# Shaping a nanobody interface against a NifU-like domain

The target is a NifU-like domain protein from Acholeplasmataceae, and the sequence shown may be one domain of it. The binding site combines a largely polar helical face with neighboring strands and loops that expose hydrophobic side chains. The binder is a nanobody (VHH).

Target sequence: MSIEVMTEQVGQIIKRVRPYIQRDGGDIELVNIEDGIVYVKMGGACDGCAAIDITLKQGIETMMLENVPGIIAVVTV

Starting nanobody: QVQLQESGGGLVQPGGSLRLSCAASGFTLDDYDMYWVRQAPEKGLEWVSTIYAGGDPAHYKDSVKGRFTVSRDNAKNTLYLQMNSLKPEDAAQYYCARLSDDPPHRLYRGQGTQVTVSS

Structure prediction before any mutation:
């Protein structure tokens, strides 16, 4: 029930933000959701842009936490 | 070992204020992202606020923005949640939480502290 719905809702958020991330030369991909924790992989042309990745990750995390019941945190892998 | 102990809950009238405390042991609070979450009866955990390691601005659930403020006192290794203008919908068991270091991550939290807002 909740893991399938949770994955779909997280996937929709990723689909919405992905074009903006790609426009800046990055990418984002859902890896897994486990125990309310979303695992994402951030990548693209600039693997070393940690500051951009951190700020973007925090914004994505907040969006997921606000909009997807059961999500507690987002972690980059 | 990582331990978290919440306190400061109680009964308040609507519009009242409470300050919750979260005493951390077994780790340095400032080195970790920390979360406030809450759980009302018969509901799942609900995210309230995040305070990030390294001094980035805290983030809040929209319904608590402007009313709740998260802070930390690194000397006491203690996280705080200042709750003002409390509403009946804020009544819940409140927890502070931290993710474990290694995958698969787990959520460390305490026993929680009860906030009750009477009509």
């Amino acid at each position: 029930m909740s893991i399938e719905v949770m994955t779909e809702q997280v996937g929709q958020i990723i689909k919405r933000v992905r074009p903006y991330i790609q426009r800046d030369g990055g990418d984002i991909e859902l890896v897994n959701i486990e125990d309310g924790i979303v695992y994402v992989k951030m990548g693209g042309a600039c693997d070393g842009c940690a500051a951009i990745d951190i700020t973007l990750k925090q914004g994505i995390e907040t969006m997921m936490l606000e909009n997807v019941p059961g999500i507690i945190a987002v972690v980059t892998v | 070992q990582v331990q978290l102990q919440e306190s400061g809950g109680g009964l308040v009238q609507p519009g009242g204020s409470l300050r919750l405390s979260c005493a951390a042991s077994g780790f340095t609070l400032d080195d970790y992202d920390m979360y406030w979450v809450r759980q009302a009866p018969e509901k799942g955990l609900e995210w309230v606020s995040t305070i990030y390691a390294g001094g980035d601005p805290a983030h809040y659930k929209d319904s608590v923005k402007g009313r709740f403020t998260v802070s930390r006192d690194n000397a006491k290794n203690t996280l705080y949640l200042q709750m003002n203008s409390l509403k009946p919908e804020d009544a819940a068991q409140y927890y502070c939480a931290r993710l474990s270091d290694d995958p698969p991550h787990r959520l460390y939290r305490g026993q929680g502290t009860q906030v009750t807002v009477s009509s």

All structures and binding effects described here come from computational prediction, not from experiments. Numbering runs sequentially along each chain and follows no antibody scheme. Each trial modifies the template, meaning the best design so far, and is compared with it.

At the start, the nanobody's CDR2 loop faces target Gln58, Glu61 and Thr62 on the helix, while CDR3 lies against target Ile37, Tyr39, Ile72, Ala73 and Val75. The framework also takes part: its Trp47 rests on target Leu65, and its Lys61 forms a salt bridge with target Glu66.

## CDR2 at the helix, CDR3 at the strands

Trial 1 makes Y52L+L99I, and the prediction is unfavorable. In the template, binder Tyr52 lies against target Gln58 and hydrogen-bonds to target Glu61, while binder Leu99 covers target Ile37 and Ala73. The variant cannot be placed reliably on the target, so its contacts are unknown. One change removes an aromatic ring and its hydroxyl, the other moves a side-chain branch, and this trial cannot separate their effects.

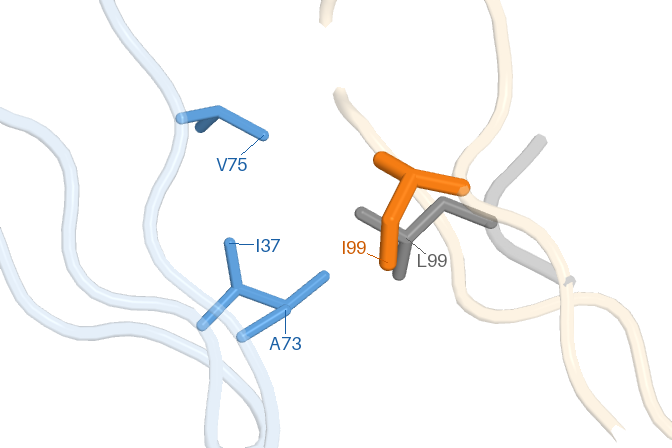
L99I beside target Ile37, Ala73 and Val75, with the old side chain in gray, the new one in orange and target residues in blue. These views use one predicted model apiece and draw its polar contacts as dashes; only those that persist from model to model count as bonds in the text.

In trial 2, the L99R variant is predicted to be a far worse binder than the template. Leucine suits the nonpolar surface of target Ile37 and Ala73, whereas the arginine variant has no dependable binding arrangement. A likely reason is that a long, charged side chain is costly to bury against hydrocarbon.

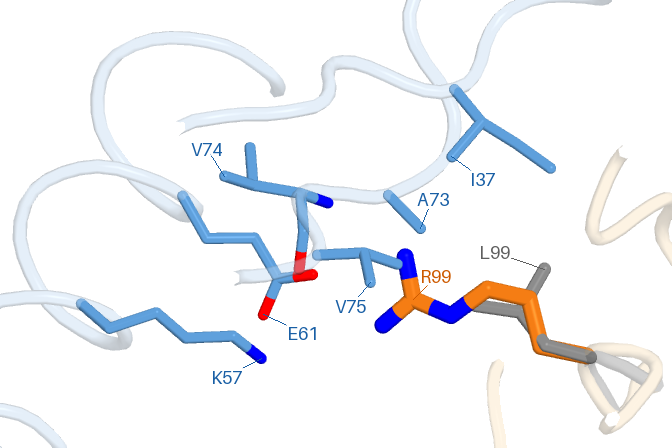
L99R, with the variant overlaid on the template's pose, near target Ile37, Glu61, Ala73 and Val75.

Trial 3 tests Y52E, and predicted target engagement is reduced. The ring that meets target Gln58 is gone, and the modelled complex becomes uncertain. Glutamate normally cannot donate a hydrogen bond to target Glu61 as tyrosine does, and the two negative charges may also repel.

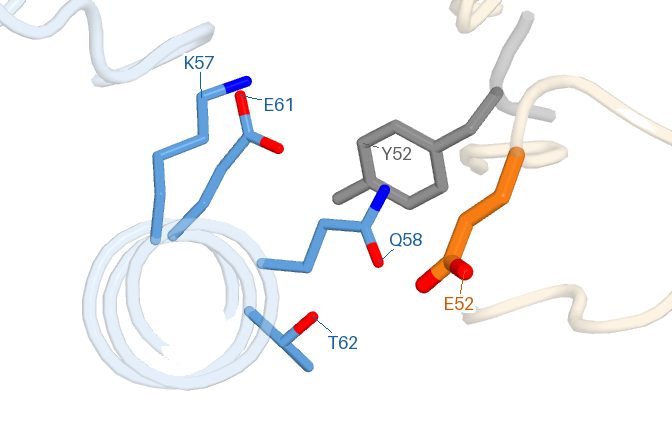
Y52E with target Lys57, Gln58, Glu61 and Thr62.

Trial 4, D56Y, has no appreciable predicted effect on binding. Binder Asp56 in CDR2 hydrogen-bonds to target Gln58, while the tyrosine makes no lasting contact. That bond therefore seems dispensable, and the template stays as it is.

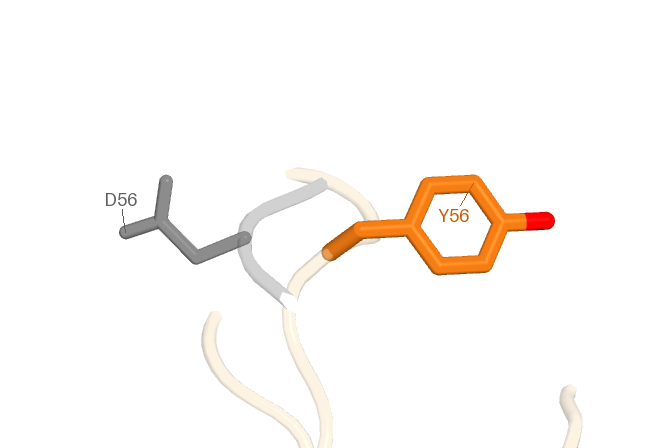
D56Y, with the old binder overlaid on the new pose and no target residue close enough to draw.

In trial 5, the Y52T variant is modelled as a worse binder than the template. No trustworthy placement emerges. Threonine keeps a hydroxyl but holds it close to the backbone, probably too far back to replace tyrosine's bond to target Glu61.

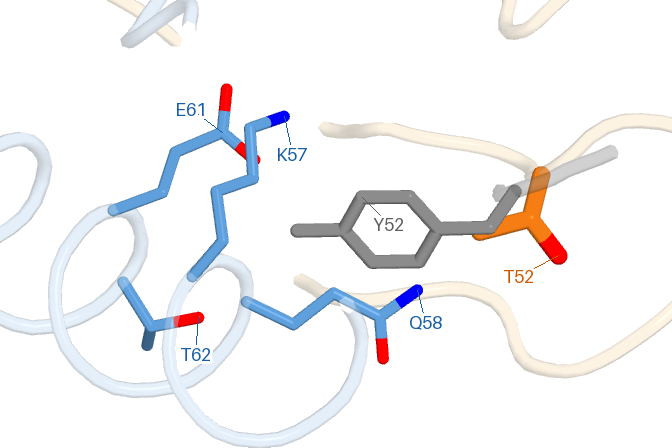
Y52T beside target Lys57, Gln58, Glu61 and Thr62.

Trial 6 tests R106K, and predicted engagement is comparable to the template's. Binder Arg106 in CDR3 only grazes target Ile37, and lysine keeps the charge without settling on the target. There appears to be little here to lose, and the change is not kept.

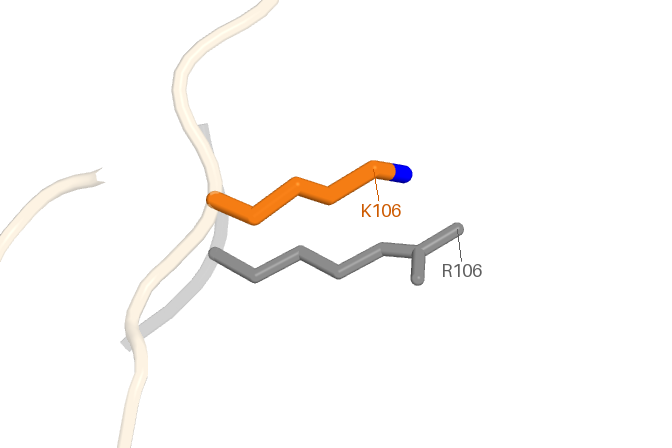
R106K, with no target residue near enough to be shown.

Trial 7, D56H, is essentially neutral in the prediction and is not adopted. Histidine gives up aspartate's bond to target Gln58 and finds no stable partner. Binder Tyr35 in CDR1 also loses its hydrogen bond to target Glu61, and binder His59 its packing against target Thr62. The contacts do not explain why these losses are tolerated.

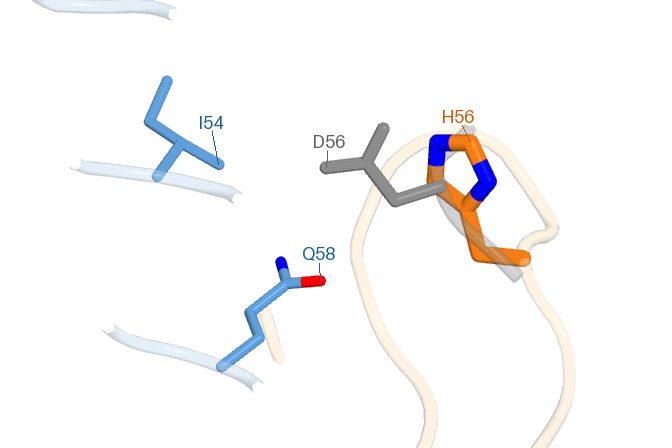
D56H near target Ile54 and Gln58.

In trial 8, the Y52S variant is expected to bind less well than the template. Its position on the target is uncertain. Serine, like threonine, offers a hydroxyl without the ring, which suggests that a hydroxyl alone cannot replace tyrosine at target Gln58 and Glu61.

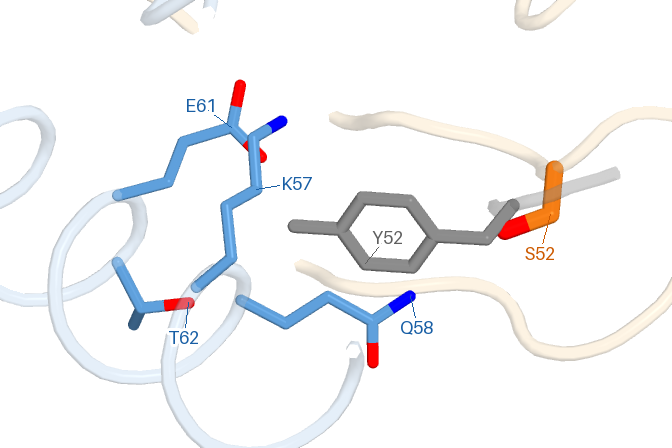
Y52S with target Lys57, Gln58, Glu61 and Thr62.

Trial 9 tests Y52K, and computed engagement falls below the template's. Lysine could in principle replace the hydrogen bond to target Glu61 with a salt bridge, but no reliable complex supports this. A complementary charge on a flexible chain seems a poor substitute for the ring.

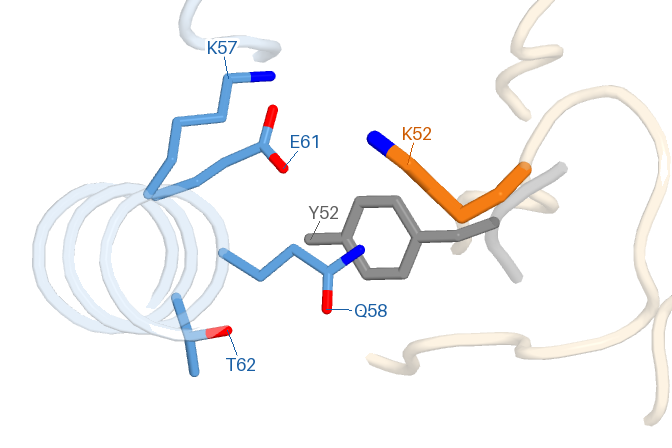
Y52K near target Lys57, Gln58, Glu61 and Thr62.

Trial 10, Y52M, is predicted to be unfavorable, again without a well-defined complex. Methionine has nonpolar bulk that might meet target Gln58, but no donor for target Glu61. Together, the substitutions suggest that this position benefits from tyrosine's combination of a rigid, flat surface and a far-reaching hydroxyl. The starting design remains the template.

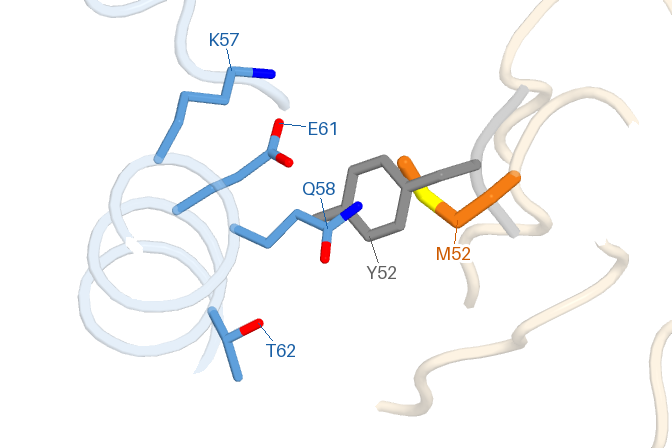
Y52M alongside target Lys57, Gln58, Glu61 and Thr62.

## The end of CDR3 and target Ile37

In trial 11, the R106W variant is modelled as neither a better nor a worse binder than the template, and is set aside. Tryptophan merely brushes target Ile37, as arginine does. Since both lysine and tryptophan are tolerated, this side chain probably contributes little to the interface.

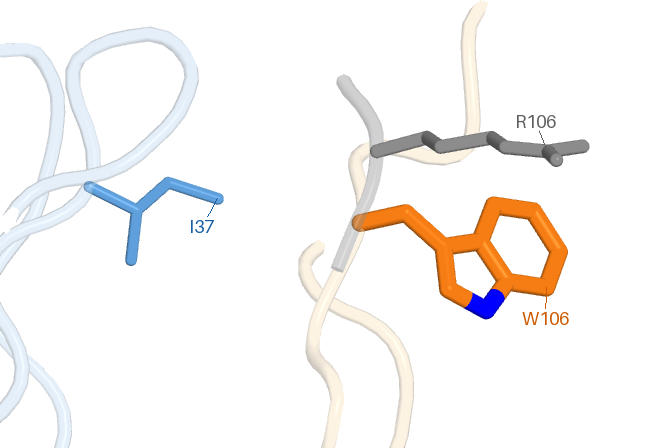
R106W beside target Ile37.

Trial 12 tests L107I, and predicted engagement is greatly improved. Binder Leu107 rests on target Ile72, while isoleucine keeps that contact and also meets target Ile37. The two side chains are isomers, but isoleucine branches closer to the backbone, a shape that plausibly fits this hydrophobic patch more snugly. L107I enters the template.

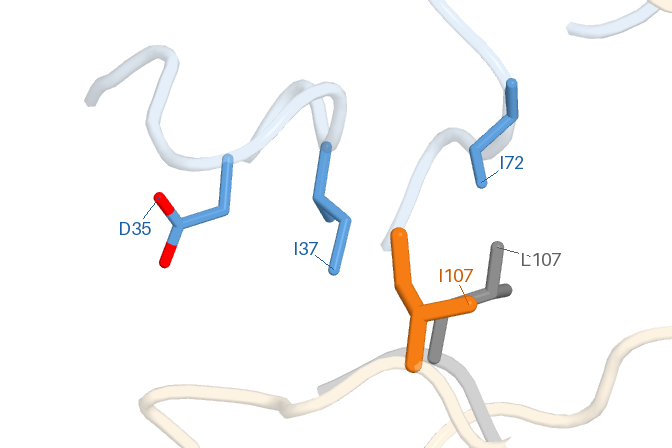
L107I with target Asp35, Ile37 and Ile72.

Trial 13, H105I, is computed to be unfavorable. Binder His105 lies against target Tyr39 and Val75 and makes a backbone hydrogen bond to that tyrosine. Isoleucine keeps both interactions with target Tyr39 but trades target Val75 for Ile37.

Elsewhere, binder Leu45 and Tyr52 gain packing against target Ile72 and Glu61, respectively, while binder Asp56 and Leu99 lose theirs against target Gln58 and Ile37. The flat histidine ring may suit this strand surface better, although so many shifts leave the cause unclear. The template keeps His105.

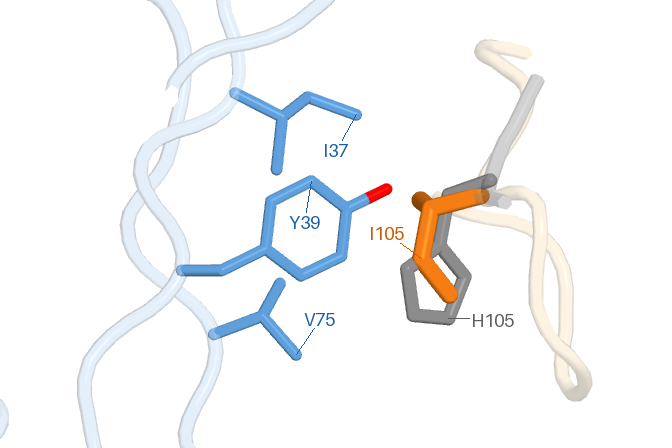
H105I among target Ile37, Tyr39 and Val75.

## CDR2 where helix meets strand

In trial 14, the T50R+D56G variant is predicted to be a better binder than the template. Binder Thr50 only skims target Leu65, whereas arginine forms a salt bridge with target Glu61 and a hydrogen bond to the backbone of target Val74. Binder Gly56 gives up aspartate's contacts with target Gln58.

Nearby, binder Tyr35 gains its own bond to the target Val74 backbone, and both it and binder Leu45 gain packing against target Ile72. Binder His59 loses its hydrogen bond to target Thr62. Arginine's contacts are suggestive, but the result belongs to the pair, and both changes are carried forward.

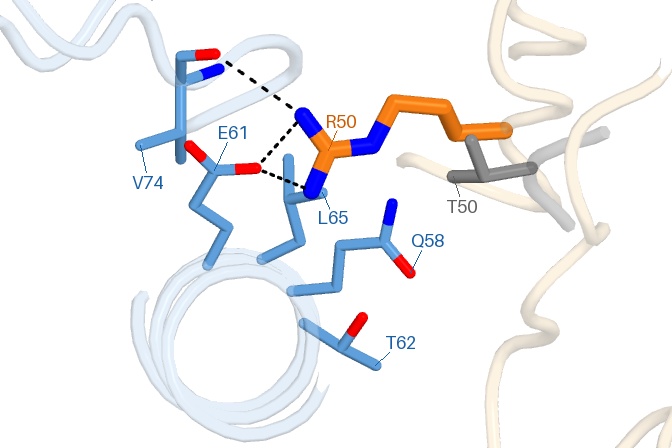
T50R with target Gln58, Glu61, Thr62, Leu65 and Val74.

Trial 15 tests R50H, and predicted engagement is sharply reduced. Histidine makes only glancing contact with target Glu61 and Leu65, losing both of arginine's polar links. Binder Tyr35 also loses its bond to target Val74, and binder His59 its packing against target Thr62.

Because binder Gly56 is unchanged, this comparison isolates position 50, although it does not restore threonine. Arginine's length, charge and multiple donors probably let it join helix and strand in a way that neither shorter residue can. The template keeps Arg50.

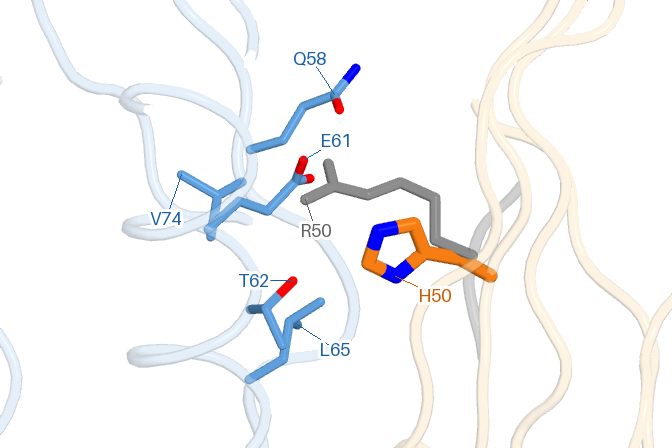
R50H with target Gln58, Glu61, Thr62, Leu65 and Val74.

## The middle of CDR3 and target Tyr39

Trial 16, P103Y, is predicted to be favorable. Binder Pro103 scarcely reaches target Tyr39, while tyrosine lies against it and hydrogen-bonds to target Asn32. A ring with a polar tip seems well matched to these aromatic and amide neighbors, though removing proline may also let the loop adjust. The change is kept.

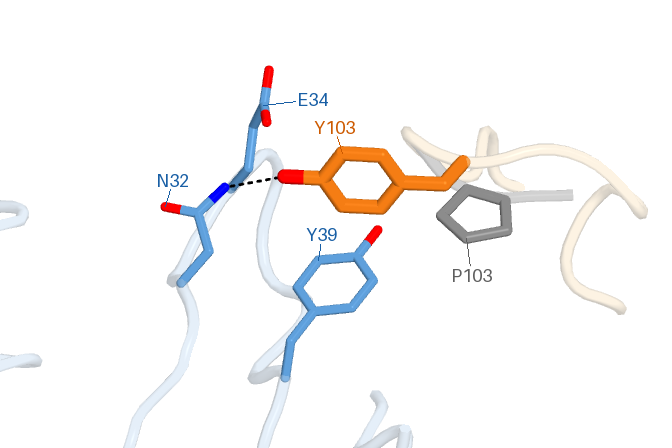
P103Y near target Asn32, Glu34 and Tyr39.

## The interface as a whole

The best design overall carries T50R+D56G+P103Y+L107I. It is predicted to bind far better than the starting nanobody, and its interface is modelled with confidence.

Final nanobody: QVQLQESGGGLVQPGGSLRLSCAASGFTLDDYDMYWVRQAPEKGLEWVSRIYAGGGPAHYKDSVKGRFTVSRDNAKNTLYLQMNSLKPEDAAQYYCARLSDDYPHRIYRGQGTQVTVSS

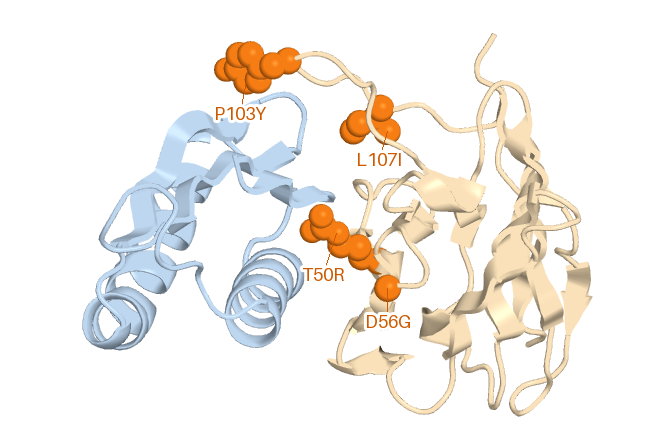
The whole final complex, with the target in pale blue, the binder in pale orange and the side chains that differ from the start as orange spheres.

On the helical side, the predictions favor long side chains that donate hydrogen bonds. Binder Arg50 links target Glu61 to the backbone of target Val74, and binder Tyr52 bonds to the same glutamate while resting on target Gln58.

Over the strands, they favor closely fitting hydrophobic side chains, with binder Leu99 on target Ile37 and Ala73, and binder Ile107 on target Ile37 and Ile72. Around target Tyr39 they favor polar rings, supplied by binder Tyr103 and His105.

Other modelled contacts support the interface but are untested by substitution. Binder Tyr35, Val37, Leu45 and Trp47 surround target Ile72, binder His59 lies along the helix, and binder Lys61 pairs with target Glu66. Binder Asp62 makes a backbone hydrogen bond to that glutamate despite their like charges.

Binder positions 56 and 106 appear tolerant of varied side chains. The predictions argue against histidine at binder position 50, nonaromatic replacements at 52, isoleucine at 105, and a charged residue such as arginine at 99, where the target presents a hydrophobic surface.